The starting design was an 80-residue helical minibinder, modelled with its third and fourth helices lying against a largely helical face of a CBS domain-containing protein from Hyphomicrobiales. Nothing was tested at the bench, so the structures and all changes in binding are computer predictions.

Target sequence: MTVASILGRKKNASLISCKPSDSIETIARRLAEHRIGAIFIIDVKDNLVGIVSERDIVRNMASDGAAALTNTASDIMTEDVVTCLPSDTVTMLMGLMTENRVRHIPVVVDGHIEGVVSIGDVVKARIAAAEREAAEMMQYISSGG

Starting design: EEELKRAFRDYVRNGGADEALLRRLVRAFREYARREGSEESLVSFQVNKAVDFVLRLKREGLVDDVDYDLINRFADAAFQ

This is the structural model for those sequences.
């Protein structure tokens, strides 16, 4: 199973982002509004410059208290964003997530984001594979009669 | 476990729009994963736990509508 196969299942998932200058409040609202746990920070030149998760926001507020309200994405984001290729295996992807303590990895080809893969995406893909196996077994039973 | 089965049925009945049900499922999954290996840092272990969790629920007949959007949503909330 490859990253490309996971991307094929979620074609439109990478459109939600914030700018480096966006406040923590704006980022938090966007995360809640779109029901996502992390959001990528993309500058005006469409470069991926960072990622902010709900955990990043919580950590920042715990550290800075009320002062966190003046922080921006660029202040709290993870700048060394770990990326992957469509040809990478899911095993390699999960290893990257473990090693770098991240739960979302952008798929980047020639500087452009092709999409984002999360632990949830891997789980969903594996469940779908199990569902296909079960459906094939049921079809066999029904037709083999 | 019976509480989770009811939560899934309510989620399906409500068309997947109930945020309270989503929060319950996220909490239940985190409790499940934490008990058996919450101290594990391996993403592969966490993924295996999540897959086992959902497949068990499918075996119990709760199944068909759960795995499309719900998995992504609670994984985003639970695995951050």
């Amino acid at each position: 199973m490859t990253v490309a196969s996971i991307l094929g299942r979620k074609k439109n998932a990478s459109l939600i982002s914030c700018k480096p200058s966006d406040s923590i409040e704006t980022i938090a609202r966007r995360l809640a509004e779109h029901r996502i746990g992390a959001i990528f920070i993309i500058d005006v030149k469409d470069n991926l410059v960072g990622i902010v998760s709900e955990r990043d926001i919580v950590r920042n507020m715990a550290s800075d208290g009320a002062a966190a309200l003046t922080n921006t994405a660029s202040d709290i984001m993870t700048e060394d964003v770990v990326t992957c290729l469509p040809s990478d295996t899911v095993t390699m992807l999960m290893g990257l997530m473990t090693e770098n303590r991240v739960r979302h990895i952008p798929v980047v080809v020639d500087g452009h984001i092709e999409g984002v893969v999360s632990i949830g995406d891997v789980v969903k893909a594996r469940i779908a594979a199990a569902e296909r196996e079960a459906a094939e077994m049921m079809q066999y039973i029904s037709s083999g009669g | 476990e019976e509480e989770l089965k009811r939560a899934f049925r309510d989620y399906v009945r409500n068309g997947g729009a109930d945020e309270a049900l989503l929060r319950r499922l996220v909490r239940a999954f985190r409790e499940y994963a934490r008990r058996e290996g919450s101290e594990e840092s391996l993403v592969s272990f966490q993924v295996n736990k999540a897959v086992d969790f959902v497949l068990r629920l499918k075996r119990e007949g709760l199944v068909d509508d759960v795995d499309y959007d719900l998995i992504n949503r609670f994984a985003d909330a639970a695995f951050q």

On the binder's helix 3, V43 sat among the target's M94, M97, T98 and I119, while V47, A50, V51 and V54 followed a nonpolar strip running from M94 past V122 and V123 to I127. From helix 4, I71 met V123 and K124, A75 met G120, and F79 met I119. Polar links included binder N48 to target R126 and binder K58 to target E131.

Each step was compared with the best design up to then, called the reference. Residues numbered above 80 are the target's, and the rest are the binder's unless marked otherwise.

Step 1 made Q46→H/D67→V/F79→K, and predicted binding was greatly reduced. The model could no longer place the binder with confidence. Q46 had only grazed R103 and I119, and D67 had no regular partner, but F79 had rested on I119 with its backbone hydrogen-bonded to R103. A lysine there would bring positive charge near an arginine, though the three changes could not be judged separately.

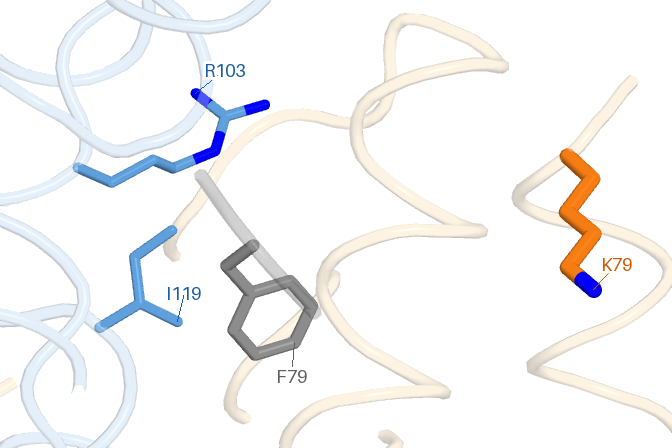
F79→K laid onto the earlier pose beside target R103 and I119, with the old side chain gray, the new one orange and the target's residues blue. In every panel, a dashed line is a polar contact in that particular model; only those that persist from model to model count as bonds in the text.

Step 2, E19→Y/V43→W/R73→T, scored far below the reference and gave no reliable pose. It removed E19's salt bridge to the target's R35, along with the like charge that R73 held near that arginine. It also put a bulky indole where valine had fitted among M94, M97, T98 and I119. Crowding was plausible, but tryptophan was never tried alone.

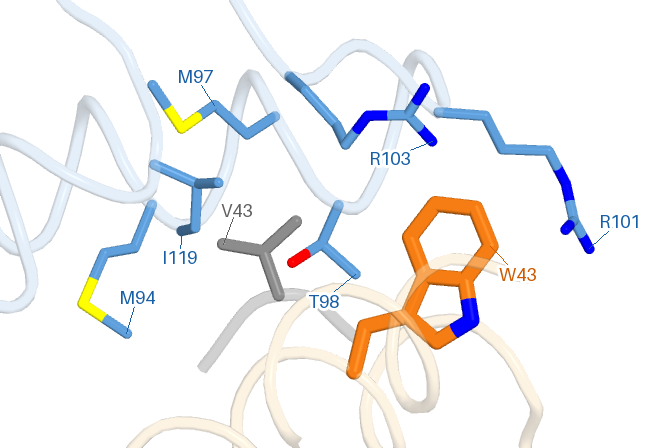
V43→W with target M94, M97, T98 and I119.

With V43→T in step 3, the design was expected to be a much weaker binder, and its placement was again uncertain. Threonine has nearly the shape of valine, with a hydroxyl replacing one methyl. That suggested the site needed nonpolar character as well as a suitable size.

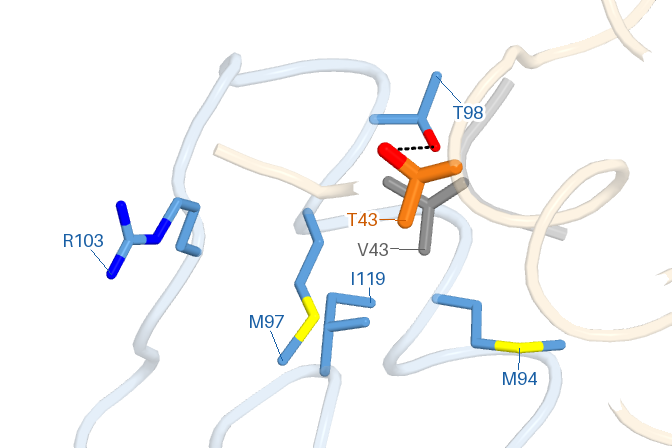
V43→T among target M94, M97, T98 and I119.

Step 4 tried I71→V, which left predicted binding about the same. Isoleucine had leaned on V123 and K124, whereas the shorter valine only brushed I127. The binder shifted, bringing Y68 against A128 and A75 against K124, and D76 formed a salt bridge with K124. These gains may have offset the loss, and the reference was kept.

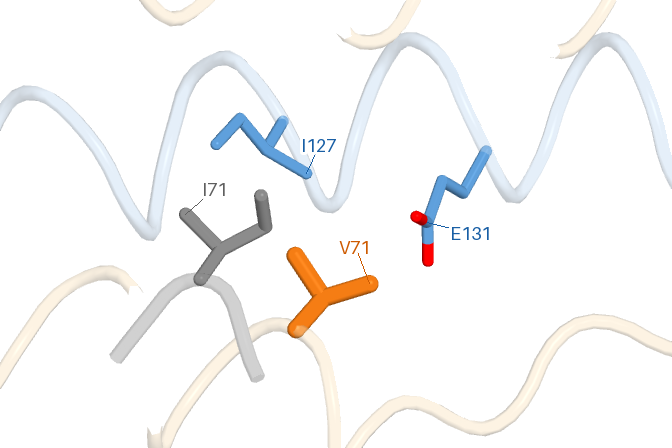
I71→V near target I127 and E131, with the old binder laid onto the new pose.

Q80→P, in step 5, scored level with the reference and was not adopted. Both residues made only glancing contact with R103, so the side chain at the binder's tip seemed to matter little. R73 no longer lay near the target's R35, without evident benefit.

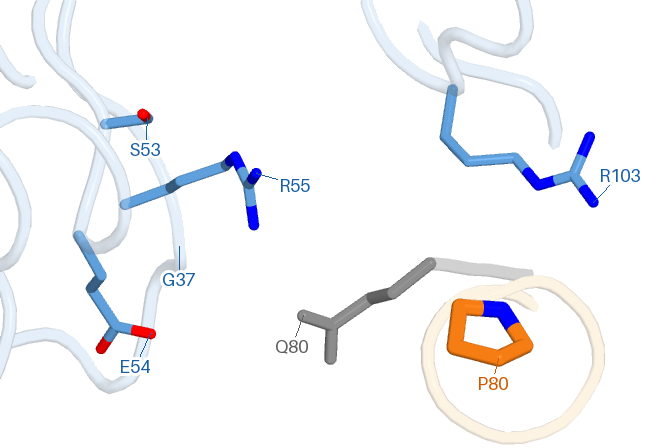
Q80→P near the target's R103, E54 and R55.

In step 6, A50→K reduced predicted binding. Alanine had sat against V123, and with lysine no dependable pose emerged. A long, charged side chain was probably hard to accommodate where a methyl had met a nonpolar surface.

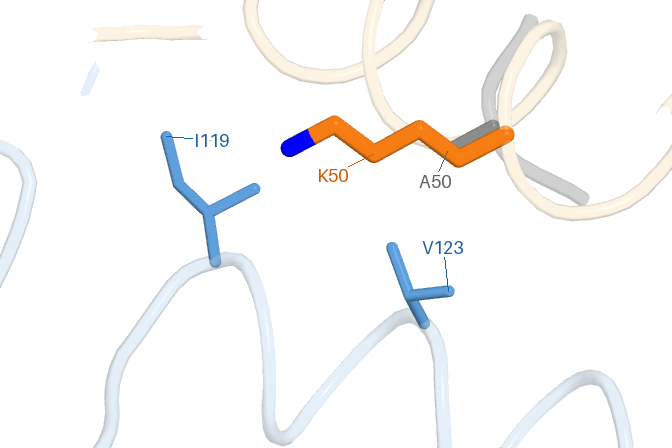
A50→K beside target I119 and V123.

Step 7 introduced F79→Q, and the variant ranked far below the reference. The model could not settle on a pose. Glutamine could in principle still offer its backbone to R103, so the likelier loss was the broad, nonpolar ring covering I119.

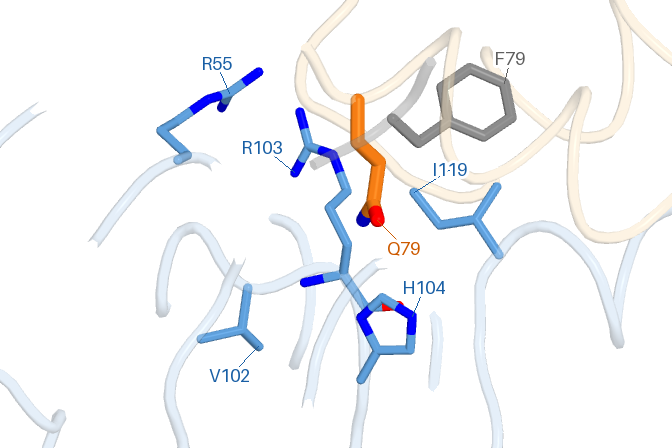
F79→Q laid onto the earlier pose, with target R103, H104 and I119.

For D67→Q in step 8, predicted binding was essentially unchanged. Neither residue at this loop position held a lasting contact with the target, which fitted the lack of response to removing its charge. The starting design remained the reference.

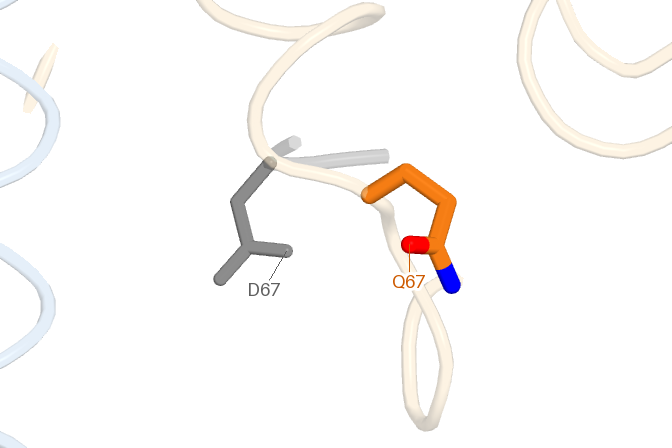
D67→Q with the old binder laid onto the new pose and no target residue close enough to draw.

Step 9 was A75→I, which improved predicted binding. Alanine had reached only G120, while isoleucine also lay against V123 and K124. Glycine leaves an open patch on a helix surface, and the larger nonpolar side chain probably filled that space. The pose shifted too: D76 paired with K124, F79 reached V123, and the backbone of Q80 hydrogen-bonded to R103. This design became the reference.

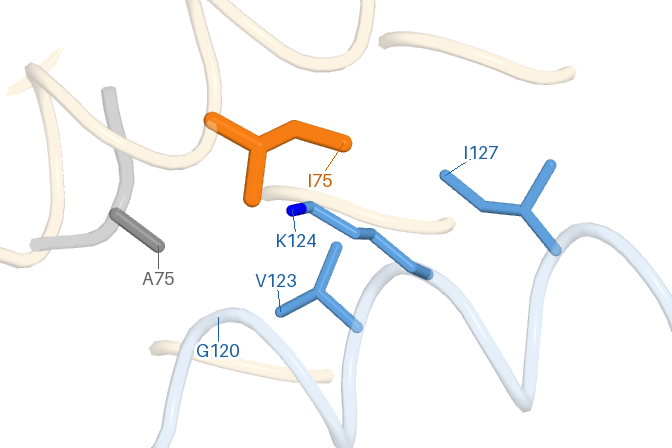
A75→I with target G120, V123, K124 and I127.

Step 10 put V43→T into that background, and the result was expected to be a much weaker binder. Threonine still touched M94 and I119 and hydrogen-bonded to T98, but it gave up valine's packing against M97 and T98. Nearby, S44 left M94 and V47 left V122. The hydrogen bond apparently could not make up for the looser nonpolar fit.

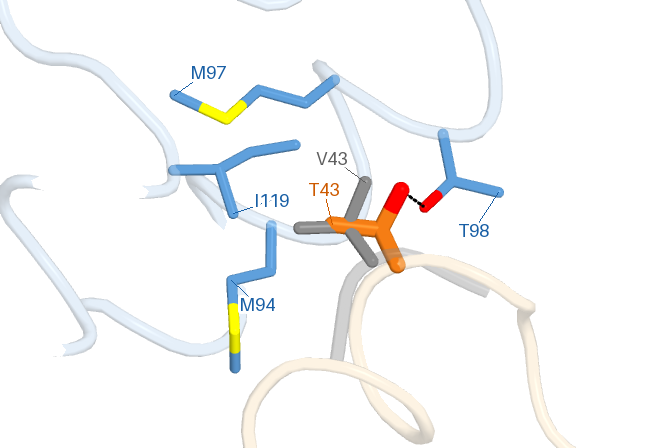
V43→T with target M94, M97, T98 and I119.

Step 11 combined L42→P/S44→D/L70→A and scored above the reference, so all three were carried forward. The contacts at these positions hardly changed: proline skimmed T98 as leucine had, aspartate lay on M94 as serine had, and position 70 stayed off the target. F79 showed its backbone hydrogen bond to R103, while V47's packing and N48's hydrogen bond with R126 were lost.

Proline stiffens a loop and aspartate often suits the first turn of a helix, so the start of helix 3 may have been steadied. The contacts did not explain the gain, however, and no single change could be credited.

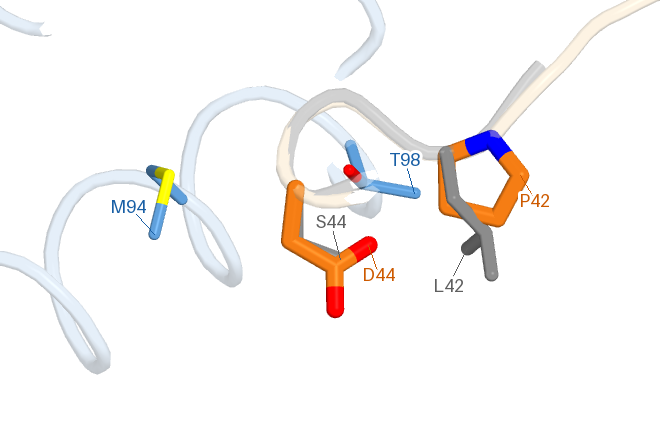
S44→D and L42→P beside target M94 and T98.

N48→E followed in step 12 and was expected to give a stronger binder. By then asparagine was only just in reach of R126, and glutamate made no consistent target contact. Elsewhere, L55 came off A130, and D65 was no longer close to the like-charged E131. Glutamate favors helices more than asparagine does and could feel R126 at a distance, but no salt bridge appeared, so the cause remained uncertain. The variant took over as the reference.

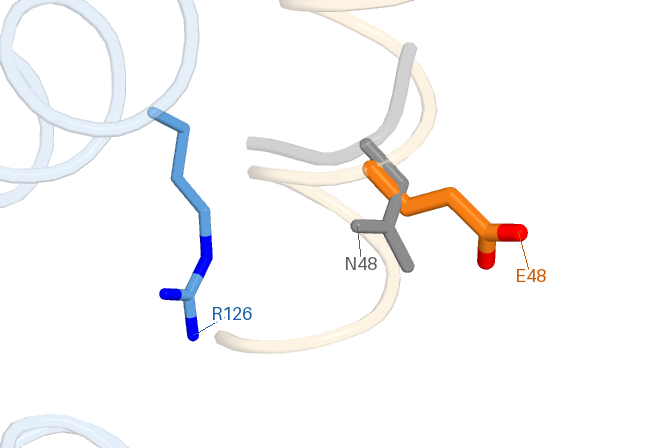
N48→E near target R126.

Step 13 tested E40→R, and predicted binding fell. Neither side chain kept a contact with the target from this loop, although D76 now lay near the like-charged D121. Reversing the charge in the neighborhood of R101 may have been unfavorable, but direct contacts offered little explanation.

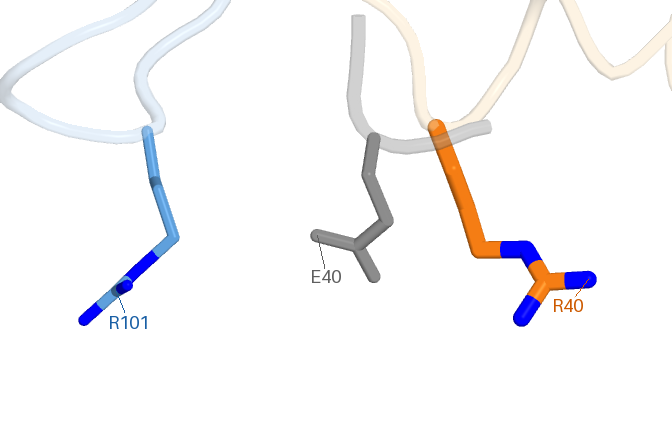
E40→R near target R101.

In step 14, V43→T scored far below the current reference. Of valine's partners, threonine retained only I119, and the backbone hydrogen bond to T98 disappeared. V47 also lost V122 and A50 lost V123, though L55 picked up A130. The disturbance thus extended along helix 3, as might be expected if position 43 seated that end of it.

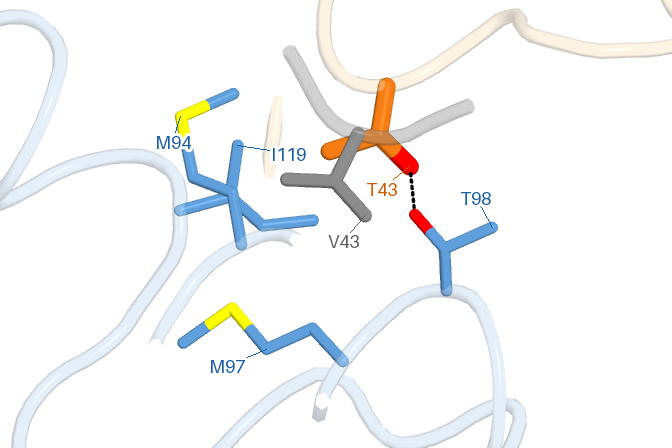
V43→T and the surrounding target residues M94, M97, T98 and I119.

Step 15 made F79→N, and predicted binding dropped sharply. Phenylalanine had spanned I119 and V123. Asparagine kept I119 and made a backbone hydrogen bond to R103, but did not reach V123. N72, I75 and D76 all lost their hold on K124, which Y68 touched instead. As with glutamine, a polar amide seemed a poor substitute for the ring.

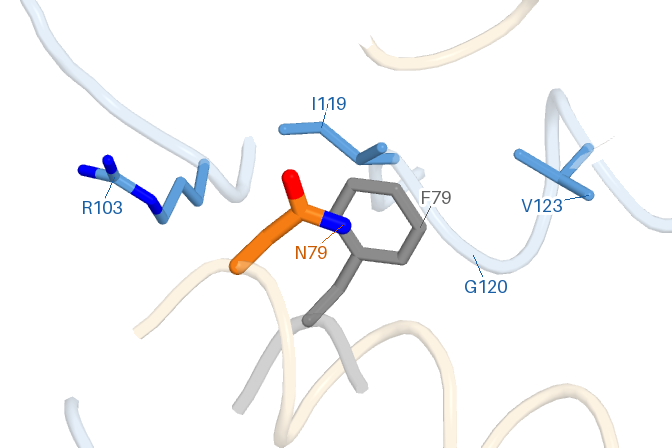
F79→N with target R103, I119, G120 and V123.

With V47→M in step 16, the design was expected to be a far weaker binder. Methionine kept valine's contacts with M94, V122 and V123 and added I119. However, V43 lost M94, M97 and its backbone hydrogen bond to T98. The longer side chain probably pushed its neighbor out of place, gaining local contact at the expense of the fit one turn away.

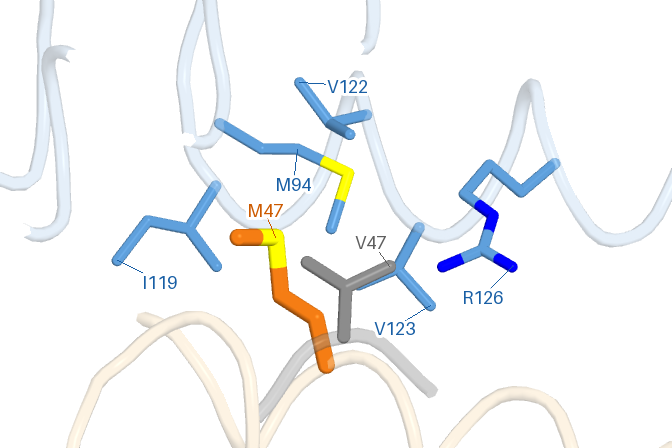
V47→M among target M94, I119, V122 and V123.

Step 17, Q46→E, scored below the reference. Glutamine had lain at the fringe of R103 and I119, and glutamate formed a salt bridge with R103, while D65 came near E131 again. That repulsion, or the cost of stripping water from a carboxylate beside a nonpolar patch, may have outweighed the new ion pair.

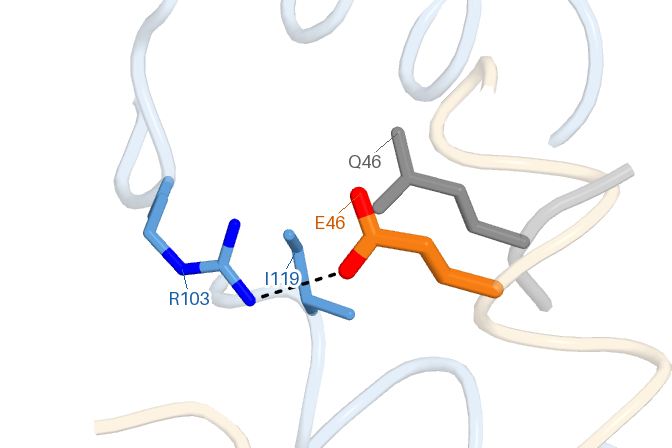
Q46→E beside target R103 and I119.

Step 18 brought together V43→T/V54→I/Y68→Q, and predicted binding was reduced. Threonine held M94 and I119 but lost M97 and T98, isoleucine met I127 just as valine had, and glutamine gave up Y68's contact with E131. L55 gained I127 and A130, while V47 and A50 slipped off V122 and V123. The pattern resembled V43→T alone. The drop was milder, but the roles of the other two changes could not be separated.

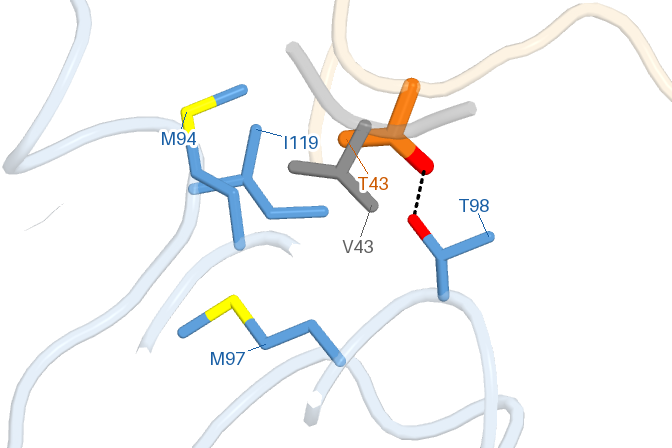
V43→T next to target M94, M97, T98 and I119.

The best design overall was the one from step 12, carrying L42→P/S44→D/N48→E/L70→A/A75→I. It had a confidently modelled interface and was expected to be a much stronger binder than the starting design.

Final design: EEELKRAFRDYVRNGGADEALLRRLVRAFREYARREGSEESPVDFQVEKAVDFVLRLKREGLVDDVDYDAINRFIDAAFQ

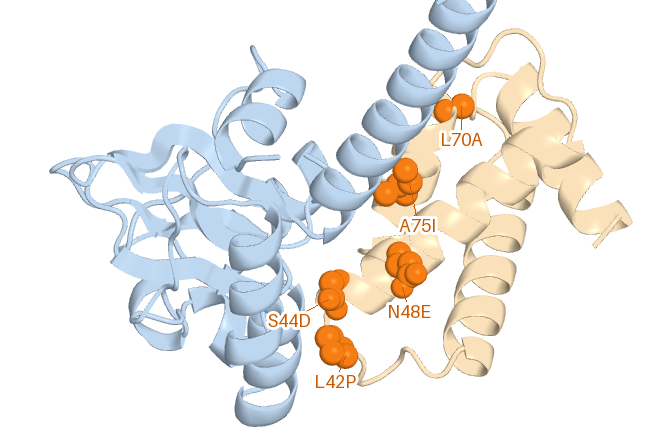
The whole final complex, with the target pale blue, the binder pale orange and the side chains that differ from the start shown as orange spheres.

For this target, the predictions favored close nonpolar packing from two helices. On helix 3, that meant valine at 43 among M94, M97, T98 and I119, compact valine at 47 against M94, V122 and V123, and alanine at 50 against V123. V51 and V54 continued the strip to I127, though neither was varied alone. On helix 4, the preference was for isoleucine over alanine at 75, covering G120, V123 and K124, and for phenylalanine at 79, across I119 and V123.

Around that core, the best model had salt bridges from K58 to E131 and from D76 to K124, with Y68 and N72 resting on those same target residues. Glutamate was favored at 48 despite having no steady partner, and P42, D44 and A70 were supported only as a group. Positions 67, 71 and 80 each tolerated a change in the starting design.

The predictions argued against polar side chains at 43 or 79, a longer one at 47, lysine at 50, arginine at 40 and glutamate at 46. An added contact or salt bridge did not by itself improve predicted binding, and the favored designs kept V43 seated and F79 on its nonpolar patch.